# Editing a minibinder against Listeria uracil phosphoribosyltransferase

The target is uracil phosphoribosyltransferase from Listeria monocytogenes serotype 4a, and the binder is a 78-residue miniprotein. All structures and binding outcomes here are computed, and none has been measured.

Target sequence: MANVHVINHPLVQHKLTIIRDKNTGTKAFRELVDEVATLMAYEITRDMELEDIQVETPLQTTTAKTLTGKKLGIVPILRAGLGMQDGILKLIPAAKVGHVGLYRDHDTLEPVEYFVKLPSDVEERLFIVVDPMLATGGSAIMAIDCLKKRGARNMKFMCLVAAPEGVKALQDAHPDVEIYVAGLDEKLDENGYIRPGLGDAGDRLFGTK

Starting design: QDLEEELERELFELADKIVEFVEKKGSEAPGDSEKGKILKKFMKKIKEILEEFFDNGNYEESMEKLKELQKEFKKEFQ

This is the structural model for those sequences.
Amino acid sequence: MANVHVINHPLVQHKLTIIRDKNTGTKAFRELVDEVATLMAYEITRDMELEDIQVETPLQTTTAKTLTGKKLGIVPILRAGLGMQDGILKLIPAAKVGHVGLYRDHDTLEPVEYFVKLPSDVEERLFIVVDPMLATGGSAIMAIDCLKKRGARNMKFMCLVAAPEGVKALQDAHPDVEIYVAGLDEKLDENGYIRPGLGDAGDRLFGTK
Amino acid sequence: QDLEEELERELFELADKIVEFVEKKGSEAPGDSEKGKILKKFMKKIKEILEEFFDNGNYEESMEKLKELQKEFKKEFQ
Repeated sequence: MANVHVINHPLVQHKLTIIRDKNTGTKAFRELVDEVATLMAYEITRDMELEDIQVETPLQTTTAKTLTGKKLGIVPILRAGLGMQDGILKLIPAAKVGHVGLYRDHDTLEPVEYFVKLPSDVEERLFIVVDPMLATGGSAIMAIDCLKKRGARNMKFMCLVAAPEGVKALQDAHPDVEIYVAGLDEKLDENGYIRPGLGDAGDRLFGTK
Repeated sequence: QDLEEELERELFELADKIVEFVEKKGSEAPGDSEKGKILKKFMKKIKEILEEFFDNGNYEESMEKLKELQKEFKKEFQ
């Protein structure tokens, strides 16, 4: 699995365990998802390019490093992906948000796009596509299809938990996309839930059932 | 800037909540083509509201339209 990266940092794993706990309430769940998204964004940006600039400290002018290279975009897969967006923006406030709205069609039960709005420089921008869960892979595949159709070339996918089935599906459809997970779980169950999983991330983030 | 991002996020949270209701109602009656047409109408209205928001930037107007659409959806499908 050359393009799948499990982020094994102890703080990420500790927080993921609390996220998994059925007794973790909506507020704590949202806060922990936000924190894990920040920590994961820190890891996935390790290879960002730097350039020298002059900065004037209170004591002197000196040469220091600033980010250069590709601009960043965040593409949350709605609705649950919004829970991860804020954590990434806190770390990388210059990132722009792209919007890809998908829904499951009544007749086909497949994801179809209903709304797409992307920031400028689509071909050069590095997009981080986020969804707390990579289950069957259908939504992730479609979101990345939508981005590629509009000229995106540089994409990474980030999630909290993934089933091997969803990872395989995404790898087969988009082998050029690096996949970052906090937990690579055992399987999808017969109802399409990730096991051991964390339940329905959208419901837990927004307090619905 | 931070406020604008927060307001945009809230708009999309409401839009997606309506989309989840559309998906739920669709899954409860597979093969009902009349219901499917109505659900597609709601999806088209959501799209139009979001497009208008990006055209004019009027968060309050867009939120009110989404809230009205949510009420209309609930009355239609209870």

The binder lays two helices against the target. On helix 1, R9 forms a salt bridge with target D86, F12 packs against target L78, H99 and F115, and E13 rests on target L82 and F206. Further along, D16 and E20 engage target R79, and E23 hydrogen-bonds to the backbone of target R104. Helix 2 covers the target's aromatic Y103, Y114 and F115, while binder residues around the connecting loop meet target H106 and D107.

Each mutant is built on and compared with the template, the best design so far. Binder residues named here are numbered 54 or below, and target residues 78 or above.

## 1. R9G

R9G underperforms the starting design in silico. Arginine on helix 1 packs against target D86 and pairs with its negative charge, whereas glycine only grazes L82. Binder V19 also loses contact with Y103. The missing salt bridge is a likely cost, and glycine's flexibility may unsettle the helix too.

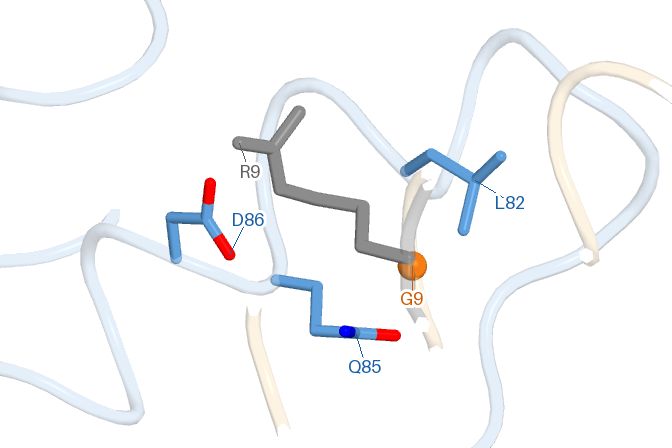
R9G beside target L82, Q85 and D86, with the old side chain in gray, the new one in orange and target residues in blue. Throughout, dashed lines are the polar contacts of just the one model drawn; the description keeps to bonds found in a majority of the models.

## 2. K40R

With K40R, predicted affinity decreases. The helix 2 lysine pairs with target D107, and arginine reaches both D105 and D107. However, binder G26 and A29 lose their backbone hydrogen bonds to H106, and L39 stops packing against it. The extra salt bridge apparently fails to pay for these losses nearby.

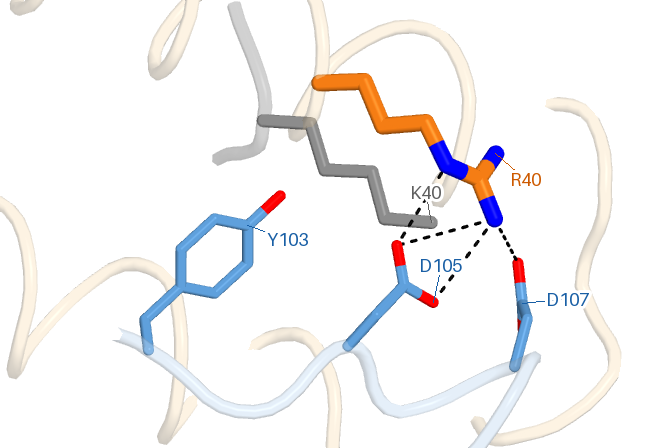
K40R with target Y103, D105 and D107.

## 3. F12M + L14F

F12M + L14F is expected to be a much weaker binder. Methionine keeps the phenylalanine's partners and adds Y114, while position 14 makes no steady target contact before or after. The binder shifts, bringing E4 and E8 into salt bridges with target K117 and breaking the one between R9 and D86. A bulkier residue at 14 might alter the binder's own packing, but this pair cannot separate the two edits.

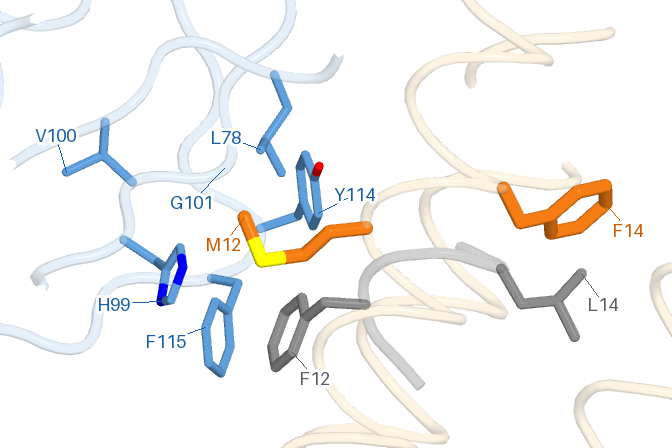
F12M + L14F near target L78, H99, Y114 and F115, with the old binder laid onto the new pose.

## 4. F12S + E13N

F12S + E13N is expected to hurt badly. The model no longer places the binder with confidence, so there are no new contacts to interpret. In the template, these helix 1 neighbours cover target L78, H99, F115, L82 and F206. Shorter polar side chains would plausibly leave that largely hydrophobic surface poorly covered.

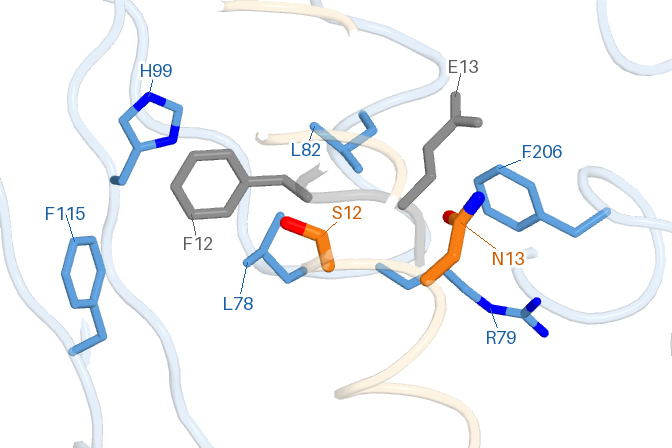
F12S + E13N laid onto the earlier pose, near target L78, L82, H99, F115 and F206.

## 5. R9K + F12M

R9K + F12M outperforms the template in silico, and both edits are carried forward. Lysine preserves the salt bridge with target D86 and adds packing against L82. Methionine holds only H99 of the phenylalanine's three partners, and binder E6 now lies near the like-charged D86. These contacts do not clearly explain the gain, and neither edit can be credited alone. Still, mutant 3 shares F12M, so methionine evidently fares differently with different companions.

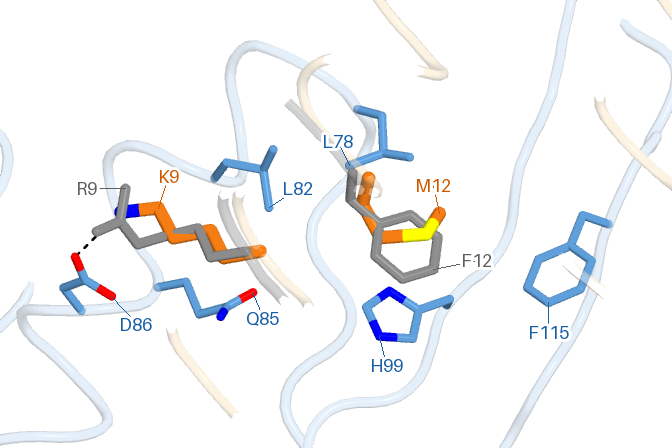
R9K + F12M with target L78, L82, D86, H99 and F115.

## 6. E5K + I46M

Predicted affinity decreases sharply with E5K + I46M. In the template, E5 on helix 1 just brushes target L89, and I46 on helix 2 packs against Y114. The mutant has no reliable pose. Either the charge reversal or the swap of a branched side chain for a longer, flexible one could be responsible.

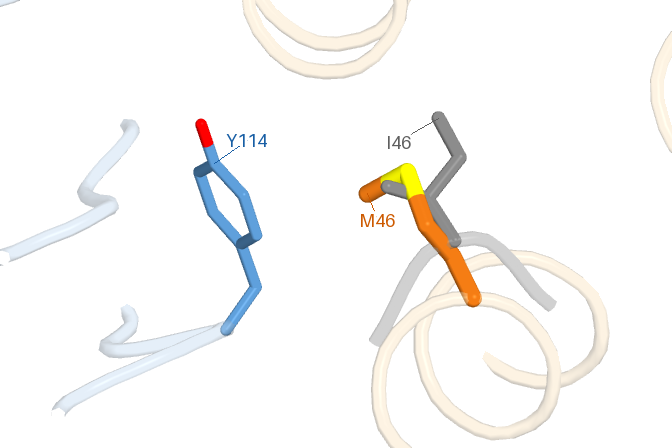
I46M beside target Y114.

## 7. D32N

D32N leaves predicted affinity essentially unchanged, and the template stays. Both aspartate and asparagine make only glancing contact with target H106 from the binder's loop, so the charge here seems to matter little.

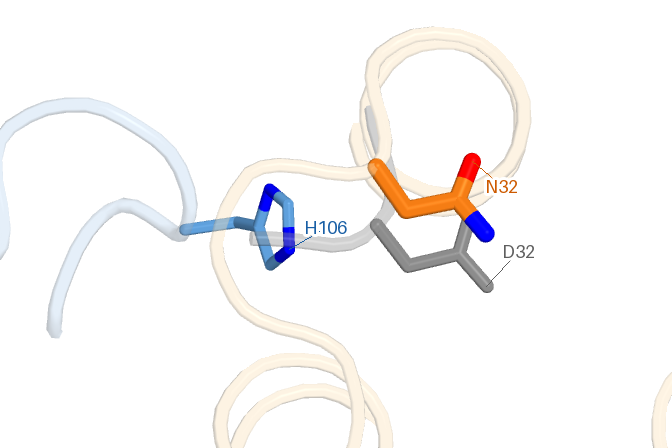
D32N beside target H106.

## 8. E5Y + V19M

E5Y + V19M is expected to be a weaker binder. Where glutamate hardly reaches the target, tyrosine packs against Q85, D86 and L89 and hydrogen-bonds to the first two. Methionine keeps valine's partners, Y103 and Y114. Yet binder E23 loses its hydrogen bond to R104, A29 loses its bond to H106, and K40 loses its salt bridge with D107. Gains at one end of the interface seem to be outweighed by losses at the other, though which edit causes them is unclear.

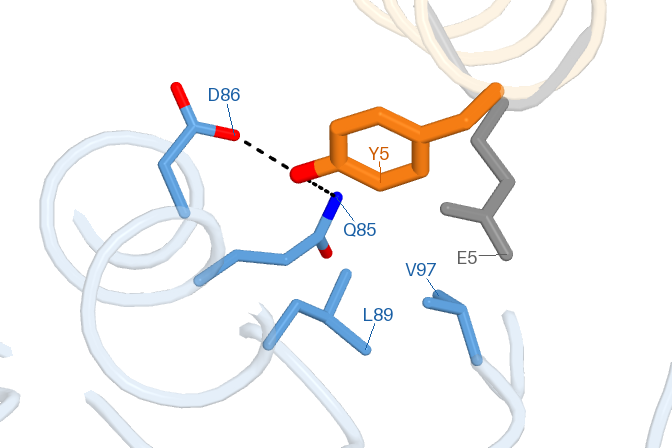
E5Y with target Q85, D86 and L89.

## 9. E23L

E23L is expected to hurt. This helix 1 glutamate packs against target Y103 and R104 and hydrogen-bonds to the R104 backbone. Leucine, whose side chain cannot form hydrogen bonds, retains only Y103. Binder A29 also loses its bond to H106, and I46 comes away from Y114. The glutamate probably serves as a polar anchor that hydrophobic packing cannot replace.

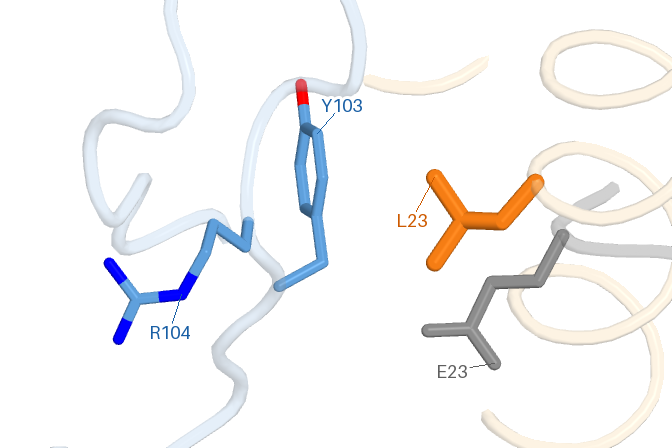
E23L with target Y103 and R104.

## 10. M12N + I46V

M12N + I46V underperforms by a wide margin in silico, and its placement becomes uncertain. Asparagine brings a short polar group to where methionine meets target H99, and valine trims the side chain resting on Y114. Both could reduce nonpolar packing. The result echoes mutant 4, although position 12 again changes alongside another site.

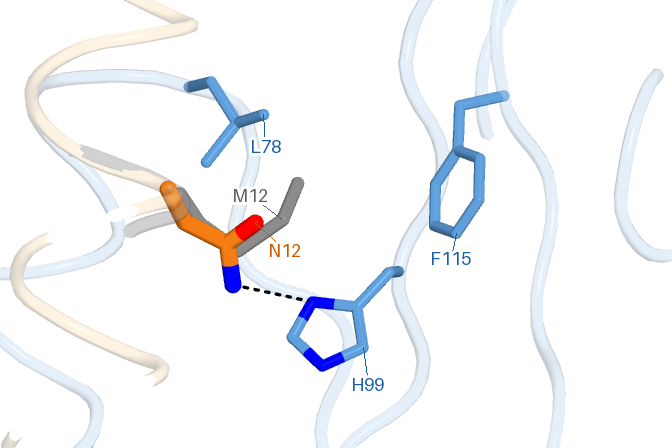
M12N near target L78, H99 and F115.

## 11. M12R

For M12R, predicted affinity decreases steeply, and the model finds no dependable pose. This time position 12 changes alone. Arginine is long and flexible like methionine, but it would bring a charge to the patch around target L78, H99 and F115. Together with the serine and asparagine mutants, this suggests that the site needs a hydrophobic side chain.

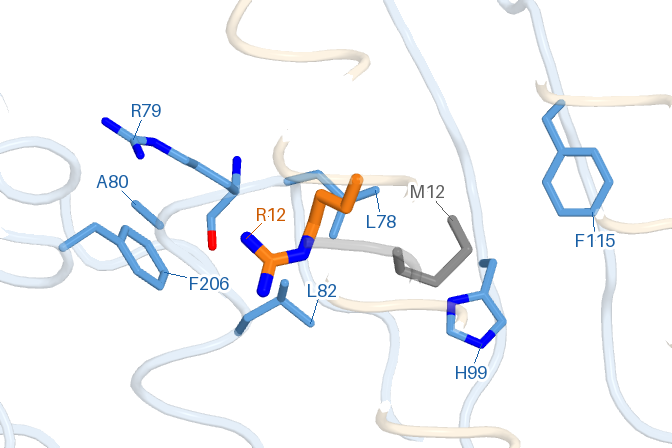
M12R laid onto the earlier pose, near target L78, R79, L82, H99 and F115.

## 12. D16Q

D16Q is expected to help, and it joins the template. The helix 1 aspartate packs against target L78 and R79 and hydrogen-bonds to the R79 backbone. Glutamine keeps that packing, adds Y114, and trades the old hydrogen bond for bonds to Y114 and the L102 backbone. Binder K17 and L50 gain packing on R79 and Y114 respectively, while K9 loses packing on D86 and A29 its bond to H106. The benefit probably comes from glutamine's longer reach and its amide, which can both donate and accept hydrogen bonds.

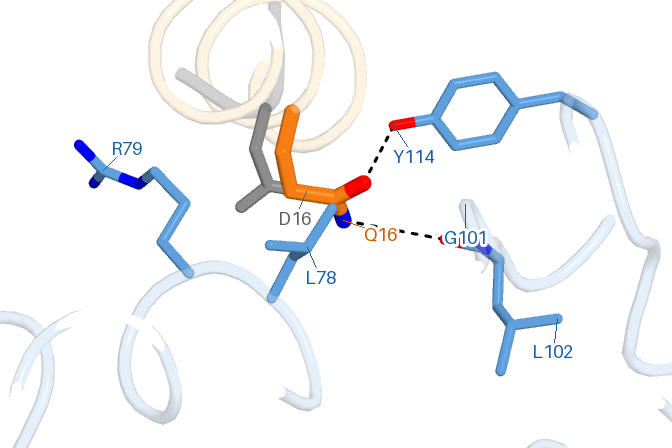
D16Q with target L78, R79, L102 and Y114.

## 13. Q1M

Q1M performs about as well as the template in silico and is not kept. At the binder's N-terminus, a hydrogen bond to the backbone of target P93 gives way to packing against D86 and L89. Binder K9 regains packing on D86, while E20 loses it on R79. These exchanges appear to cancel.

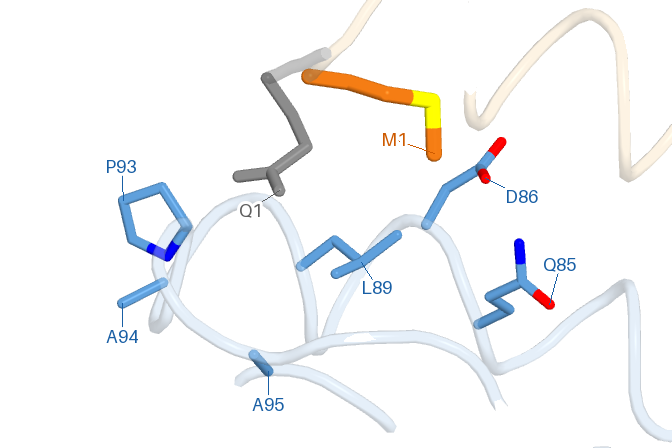
Q1M with target D86, L89 and P93.

## 14. F42Y

F42Y is expected neither to help nor to hurt appreciably, so the template stands. Neither ring makes steady target contact from this helix 2 position, which may explain why the added hydroxyl matters little. Binder G26 and L39 pick up contacts with H106 and E20 loses packing on R79, to little net effect.

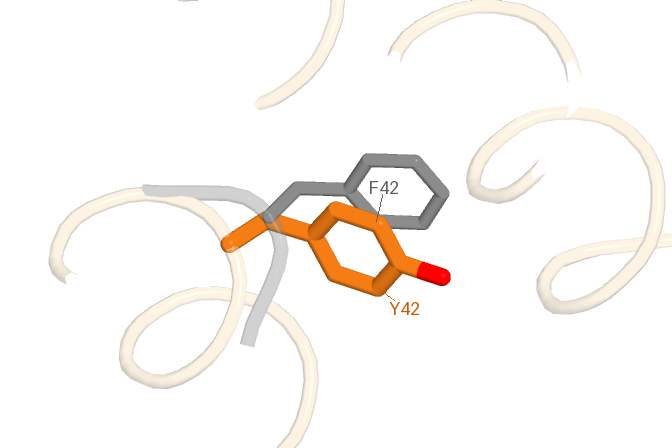
F42Y, with no target residue close enough to be drawn.

## 15. G26L + L39Q

With G26L + L39Q, predicted affinity increases, and both edits are kept. Position 26, at the end of helix 1, only skims target H106 before and after. On helix 2, L39 likewise has little contact, but Q39 packs against Y103, D105 and H106 and hydrogen-bonds to the backbones of R104 and H106. Binder K35 gains H106 and K40 adds a salt bridge with D105, while Q16 and M43 lose packing on Y114 and E20 on R79. The contacts point toward glutamine as the contributor, but neither edit is tested alone.

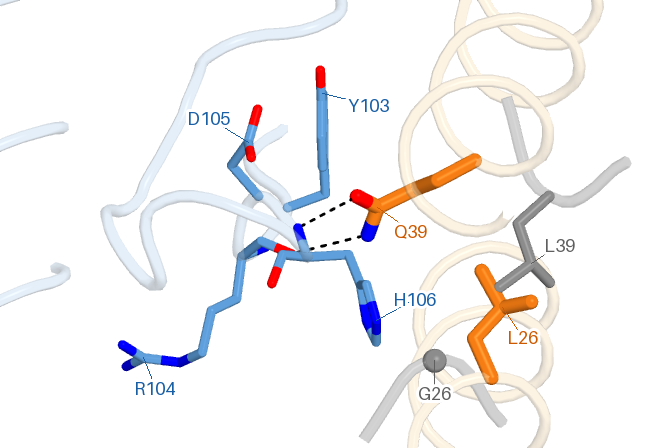
G26L + L39Q with target Y103, R104, D105 and H106.

## What this target wants from a binder

The best design is mutant 15, which carries R9K + F12M + D16Q + G26L + L39Q. It has a confidently modelled interface and is expected to be a much stronger binder than the starting design.

Final design: QDLEEELEKELMELAQKIVEFVEKKLSEAPGDSEKGKIQKKFMKKIKEILEEFFDNGNYEESMEKLKELQKEFKKEFQ

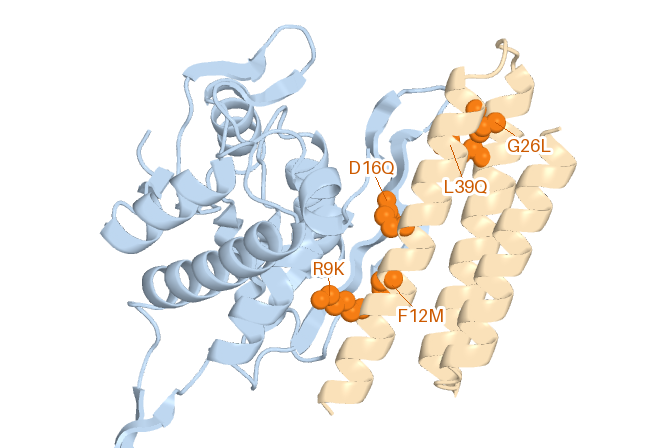
The final complex, with the target in pale blue, the binder in pale orange and side chains that differ from the start as orange spheres.

The predictions favor a hydrophobic side chain, methionine or phenylalanine, at binder position 12, facing target L78, H99 and F115. On helix 2, nonpolar M43, I46, L50 and F54 cover the target's aromatic surface, although their individual importance is untested.

Around this core, the predictions favor well-placed polar groups: a positive charge at 9 for target D86, lysine over arginine at 40 for D105 and D107, and side chains that hydrogen-bond to the target backbone from L102 to H106. Q16 and E23 fill that last role, as does Q39, with the caveat that it arrives together with L26. Positions 1, 32 and 42 tolerate the edits tried.

The predictions argue against polar or charged residues at 12, glycine at 9 and leucine at 23. They also warn against adding a contact at the expense of existing ones, especially along target R104 to D107.